# Editing a nanobody against a thioredoxin-like fold domain-containing protein

Target sequence: MKRQVEIFTSNCPVCDPVVSMVKDLACDQCEITVYDLVKQCEDKTCLSKLKEYQIKKVPAIAVNGKLLDCCQDQGITKEELIKAGIGQG

Starting nanobody, numbered sequentially along the chain: QVQLQESGGGLVQPGGSLRLSCAASGFISSKILDYWVRQAPEKGLEWVSTILWDDGATYYKESVKGRFTVSRDNAKNTLYLQMNSLKPEDAAQYYCATLVRDTSYFASMYRGQGTQVTVSS

Modelled complex:
Amino acid sequence: MKRQVEIFTSNCPVCDPVVSMVKDLACDQCEITVYDLVKQCEDKTCLSKLKEYQIKKVPAIAVNGKLLDCCQDQGITKEELIKAGIGQG
Amino acid sequence: QVQLQESGGGLVQPGGSLRLSCAASGFISSKILDYWVRQAPEKGLEWVSTILWDDGATYYKESVKGRFTVSRDNAKNTLYLQMNSLKPEDAAQYYCATLVRDTSYFASMYRGQGTQVTVSS
Repeated sequence: MKRQVEIFTSNCPVCDPVVSMVKDLACDQCEITVYDLVKQCEDKTCLSKLKEYQIKKVPAIAVNGKLLDCCQDQGITKEELIKAGIGQG
Repeated sequence: QVQLQESGGGLVQPGGSLRLSCAASGFISSKILDYWVRQAPEKGLEWVSTILWDDGATYYKESVKGRFTVSRDNAKNTLYLQMNSLKPEDAAQYYCATLVRDTSYFASMYRGQGTQVTVSS
């Protein structure tokens, strides 16, 4: 079963580096879903996920249904993504 | 820190028009985008429209495209939603929201308290 990686982004300069970093770290065992806040993913799933995770800031990353805590007040680092399991086979 | 107040809701007949306003106040840093969402009773939130701050590009949910127009008056810090050809399915509580860059690494989302749109048959 593949690792589920959910990315919430507004396609803005503060988000783009994080999206790229996740994609660079991801291995064959990662399945990446990108939720685009510009169009709010016309699919109702995007808005329900924002509410479920109580996301107030972007970019935000969830791995296997768990939102990264580091994403509330600090920049997201490669070390935190690896710690969450991204790129670990 | 950012406060948003919607107004302009009310009761309208099918085919009618309403113009919603969203006044922003408080400390407003670098804006990224503004948007409208709506919620009908016993339904989840539904995205309606977005306007980007940098180039003013607009995006619409397919079911409102051609009927709704989002716009912004920067001098008044006010977001608008012009709603024409209203249908019963458009009846909902409408919320405005904004995404504002707080830091070098994150942008924060703020949402107002909403204004009610009712479309009588």

Every structure and binding outcome here comes from prediction, and none has been measured.

## CDR2 and CDR3

Binder T50, in CDR2, hydrogen-bonds to the backbone of target V38, while binder D102, in CDR3, grazes target K57. Will the target be bound less tightly after T50N and D102E?

Yes, less tightly, according to the prediction. The variant has no reliable placement on the target. Asparagine may fit the hydrogen bond poorly, but either edit could be responsible. The starting design remains the template, the best design so far, on which the next edits are made.

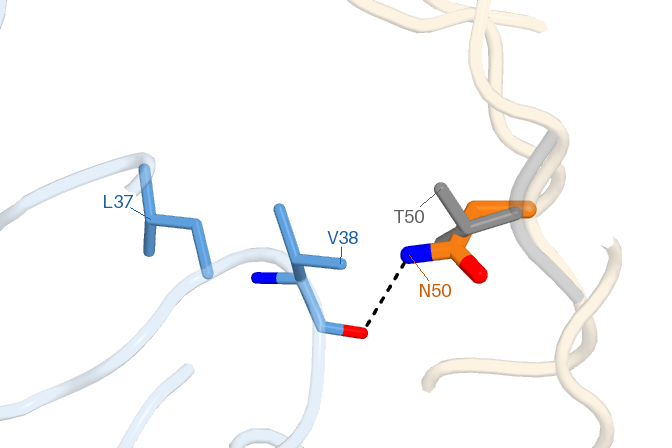
T50N beside target L37 and V38, with the old side chain gray, the new one orange and target residues blue. In every panel, a dashed line is a polar contact in that particular model; the discussion ignores those that don't recur across predictions.

In the binder's CDR3, R101 rests against target V14, and F106 nestles among target K57, P59, C71, G75 and I76. Do R101L and F106M enhance binding?

No, predicted binding falls sharply, and no dependable pose emerges. Flexible methionine may be a poor substitute for a broad, flat ring, although the trial cannot separate the two edits.

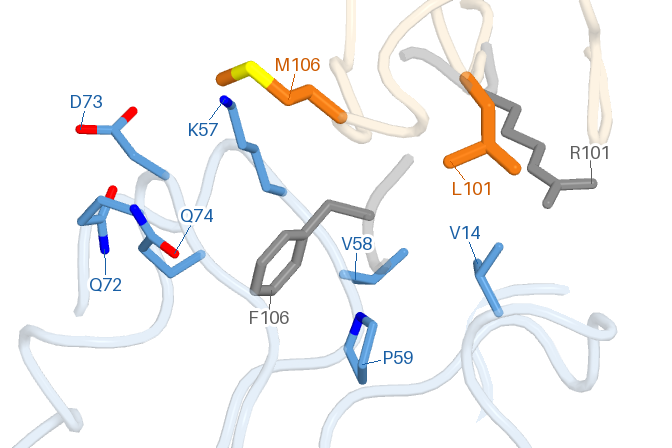
F106M and R101L, laid onto the template's pose, near target V14, K57 and P59.

With the same contacts at stake, is this binder improved by R101D and F106Y?

It appears not; predicted binding worsens, and the placement is again uncertain. Tyrosine keeps the ring but adds a hydroxyl that may be costly to bury, and aspartate would bring a charge close to nonpolar target V14.

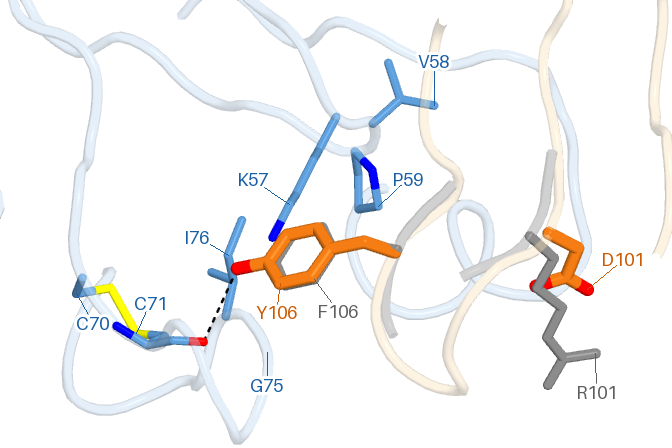
F106Y and R101D, with target K57, P59, C71, G75 and I76.

Binder S104 only brushes target V14, as binder S108 does target K56 and K57. Would you expect S104M and S108E to destabilise the complex?

No, its predicted stability stays about the same, and the template is kept. Binder M104 remains peripheral, while E108 packs against target K57. Binder D102 gains a salt bridge to that lysine, but binder R101 loses its packing on target V14, so gains and losses may cancel.

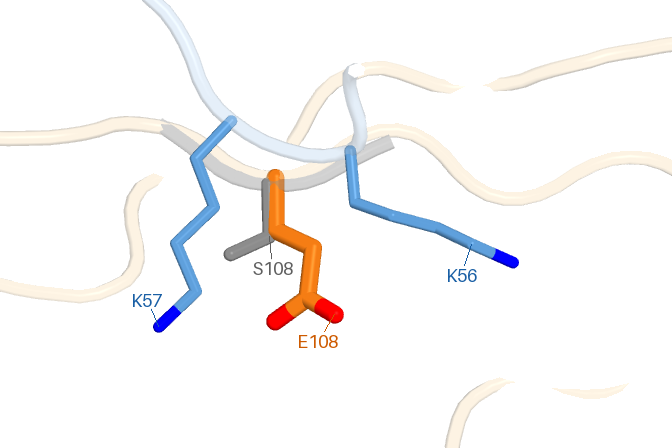
S108E beside target K56 and K57.

Binder T103 grazes target V14. Binder M109 lies against target I55 and K56 and shares a backbone hydrogen bond with the latter. Will the target be bound less tightly after T103S and M109I?

No, about equally tightly in the model, so neither edit is adopted. Binder S103 still grazes target V14. Binder I109 gives up target I55 but keeps its packing and hydrogen bond with target K56, which may be the more important contacts.

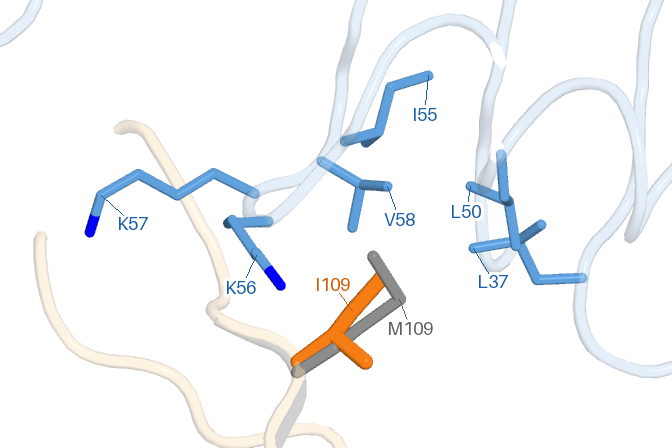
M109I among target L37, I55, K56 and V58.

## CDR1 and CDR3

Binder I32, in CDR1, packs against target C12, and binder D102 just reaches target K57. Do I32T and D102Q enhance binding?

No, predicted binding is essentially unaltered, and the template stands. Binder T32 still meets target C12, perhaps because threonine branches as isoleucine does. Binder Q102 makes no lasting contact, suggesting that the aspartate contributes little.

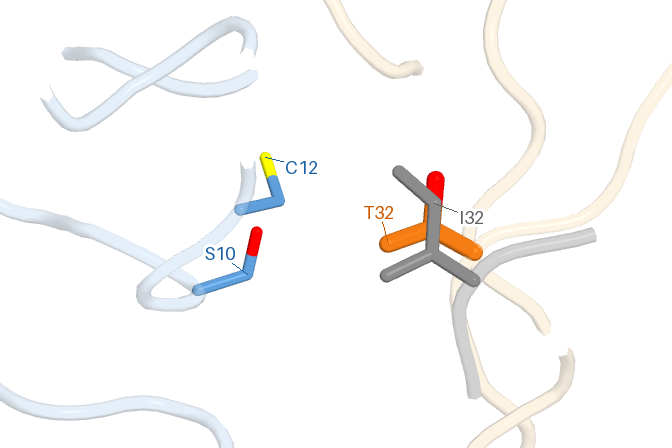
I32T near target S10 and C12.

The backbone of binder A107 hydrogen-bonds to that of target V58. Is this binder improved by A107K?

It appears not; modelled binding worsens, with no trustworthy pose. Backbone pairing holds the chains close, so a long lysine may lack room, and its charge probably suits the nonpolar surroundings poorly. Alanine stays.

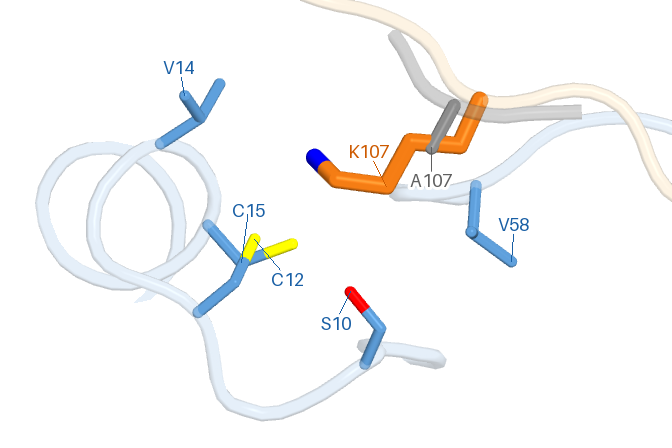
A107K among target S10, C12, V14, C15 and V58.

Binder R101 leans on target V14. Would you expect R101Q alone to destabilise the complex?

No, the complex is predicted to be stabilised, and this variant becomes the template. Binder Q101 packs against the same valine, so the contacts do not explain the gain. A shorter, uncharged side chain may sit more comfortably there. Leucine and aspartate were tried only alongside edits to binder F106, leaving their own effects unknown.

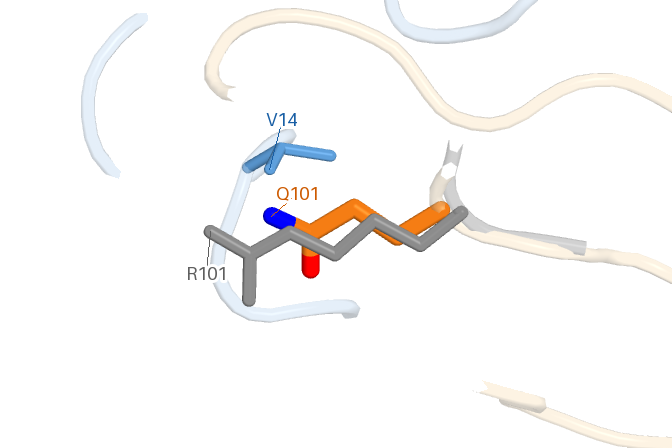
R101Q beside target V14.

Binder L99 packs against target V58, and binder S104 skims target V14. Will the target be bound less tightly after L99N and S104P?

No, the prediction is for tighter binding, and both edits join the template. Binder N99 hydrogen-bonds to target S10, and W47 in the binder's framework gains packing against target K39 and Q40. Binder P104 still hardly meets target V14. The amide may supply a well-placed polar partner while proline stiffens the loop, but their contributions cannot be separated.

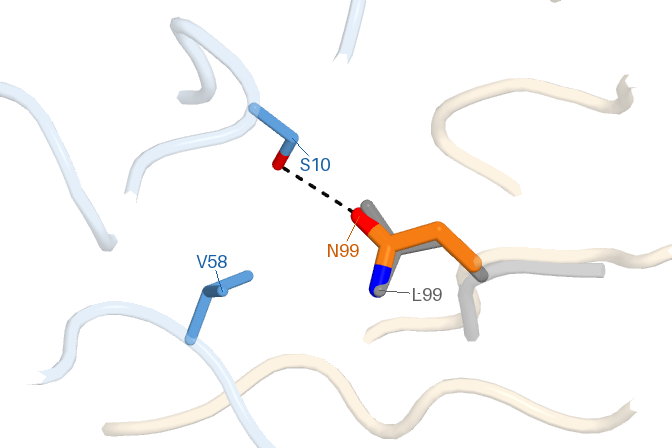
L99N with target S10 and V58.

Binder S108 lightly touches target K56 and K57. Binder M109 now packs against target L37, I55 and K56, retaining its backbone bond. Do S108Q and M109I enhance binding?

Yes, they enhance predicted binding, and both enter the template. Binder Q108 hydrogen-bonds to the backbone of target K56. Binder I109 keeps the backbone bond and the packing on target L37 and K56, and binder L33 gains contact with target L37. Glutamine's longer reach is a plausible cause, although neither edit is tested alone.

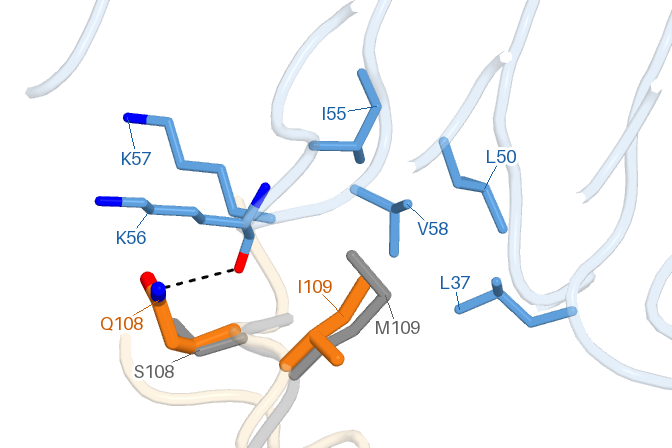
M109I and S108Q near target L37, I55, K56 and K57.

## The surface around target L37 and V38

Binder L33 covers target L37 and V38, while binder Q108 bonds to the backbone of target K56. Is this binder improved by L33T and Q108G?

It appears not; predicted binding becomes far worse, and the variant cannot be placed reliably. Threonine offers less nonpolar surface, while glycine removes the bonding side chain and may loosen CDR3. Either could account for the drop, and neither is kept.

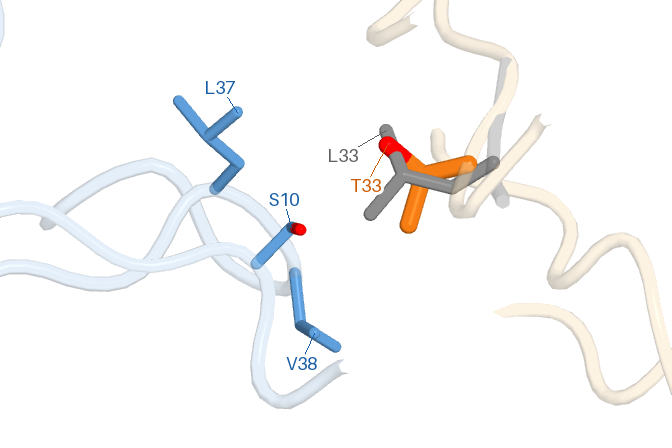
L33T, laid onto the template's pose, near target S10, L37 and V38.

Binder L52, in CDR2, rests on target V38, which binder L33 contacts along with target L37. Would you expect L33Y and L52G to destabilise the complex?

Yes, the modelled complex is greatly destabilised, so the template holds. Binder Y33 merely grazes target S10 and N11, and binder G52 has no stable contact. Binder Y59 also loses target V38, and binder I109 loses target L37. A bulky ring and a missing side chain together seem to unravel this hydrophobic cluster.

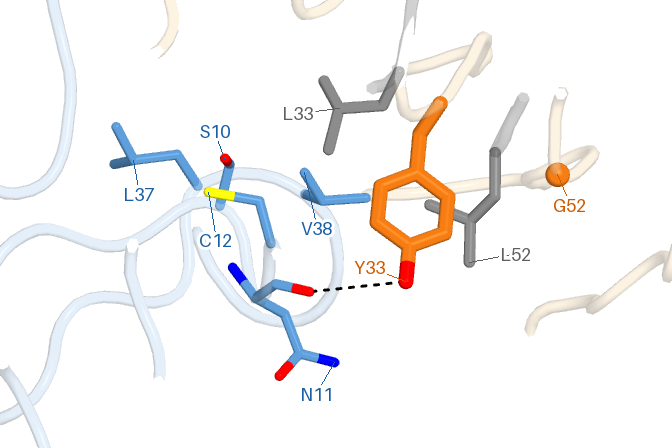
L33Y and L52G with target S10, N11, L37 and V38.

Binder I32 touches target C12, and binder T50 both packs against target V38 and bonds to its backbone. Will the target be bound less tightly after I32V and T50A?

Yes, far less tightly in the prediction, and the edits are dropped. Binder V32 retains target C12, but binder A50 scarcely reaches target V38, and binder L33 and I109 both lose target L37. Removing threonine's hydroxyl is a likely cause, though the shorter valine may contribute.

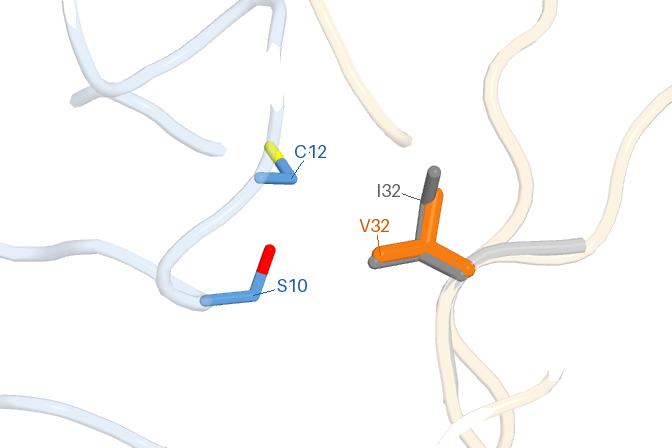
I32V beside target S10 and C12.

Starting from those same contacts with target C12 and V38, do I32P and T50N enhance binding?

No, they greatly reduce predicted binding and are discarded. Binder P32 has no persistent contact, and binder N50 packs against target V38 without the hydrogen bond. Binder L33 and I109 lose target L37, and binder Y59 loses target V38. Proline may distort CDR1, and asparagine seems unable to reproduce threonine's bonding geometry.

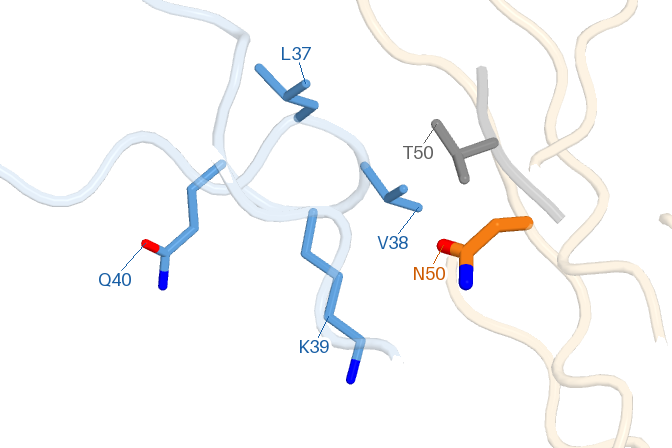
T50N near target L37, V38, K39 and Q40.

## The CDR3 flanks and CDR1

Binder Y105 lies along target D73, Q74 and G75. Binder I109 packs against target L37 and K56 and pairs with the latter's backbone. Is this binder improved by Y105L and I109T?

It appears not; computed binding is much worse, with no convincing pose, and the template is unchanged. Leucine may cover the target loop less well than a flat ring, and threonine would put a hydroxyl into a nonpolar contact.

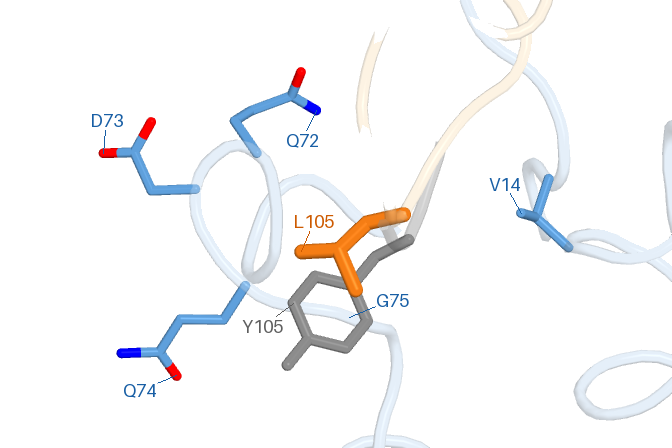
Y105L with target V14, D73, Q74 and G75.

In the binder's CDR1, I32 meets target C12 and Y35 rests against target Q40. Would you expect I32V and Y35E to destabilise the complex?

Yes, strong destabilisation is predicted, and neither edit is retained. Binder V32 still meets target C12, but binder E35 only brushes target L37, on which binder L33 and I109 no longer pack. A charge beside this hydrophobic patch may be costly. However, both variants containing I32V lose that packing, so valine cannot be cleared.

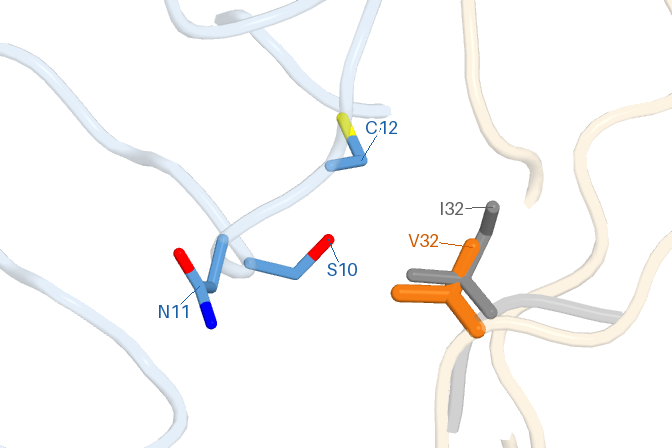
I32V near target S10, N11 and C12.

## What the target wants from a binder

The best design carries L99N, R101Q, S104P, S108Q and M109I. It is predicted to bind far better than the starting nanobody, with moderate confidence in the modelled interface.

Final sequence: QVQLQESGGGLVQPGGSLRLSCAASGFISSKILDYWVRQAPEKGLEWVSTILWDDGATYYKESVKGRFTVSRDNAKNTLYLQMNSLKPEDAAQYYCATNVQDTPYFAQIYRGQGTQVTVSS

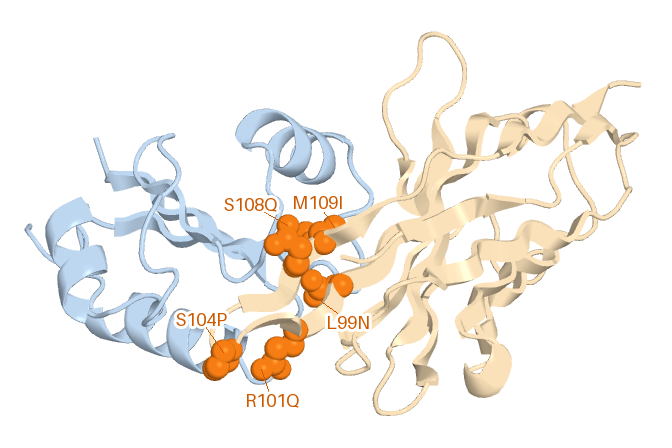
The final complex, with the target pale blue, the binder pale orange and side chains that differ from the start as orange spheres.

The predictions favor nonpolar cover for target L37 and V38, supplied by binder L33, L52, Y59 and I109, with binder T50 adding a hydrogen bond and binder I32 covering target C12. They also favor keeping the binder's aromatic Y35, Y105 and F106, although the evidence comes from paired edits.

In the binder's CDR3, they favor a small residue at 107 and backbone pairing from 107 and 109 to target V58 and K56. Neutral amides suit binder positions 99, 101 and 108, facing target S10, V14 and K56 respectively. Binder positions 102 to 104 make little contact and appear more tolerant, accepting proline at 104.

The predictions argue against a long, charged side chain at binder position 107, and against combinations that remove the hydroxyl at 50, alter the ring at 106 or thin the packing over target L37 and V38.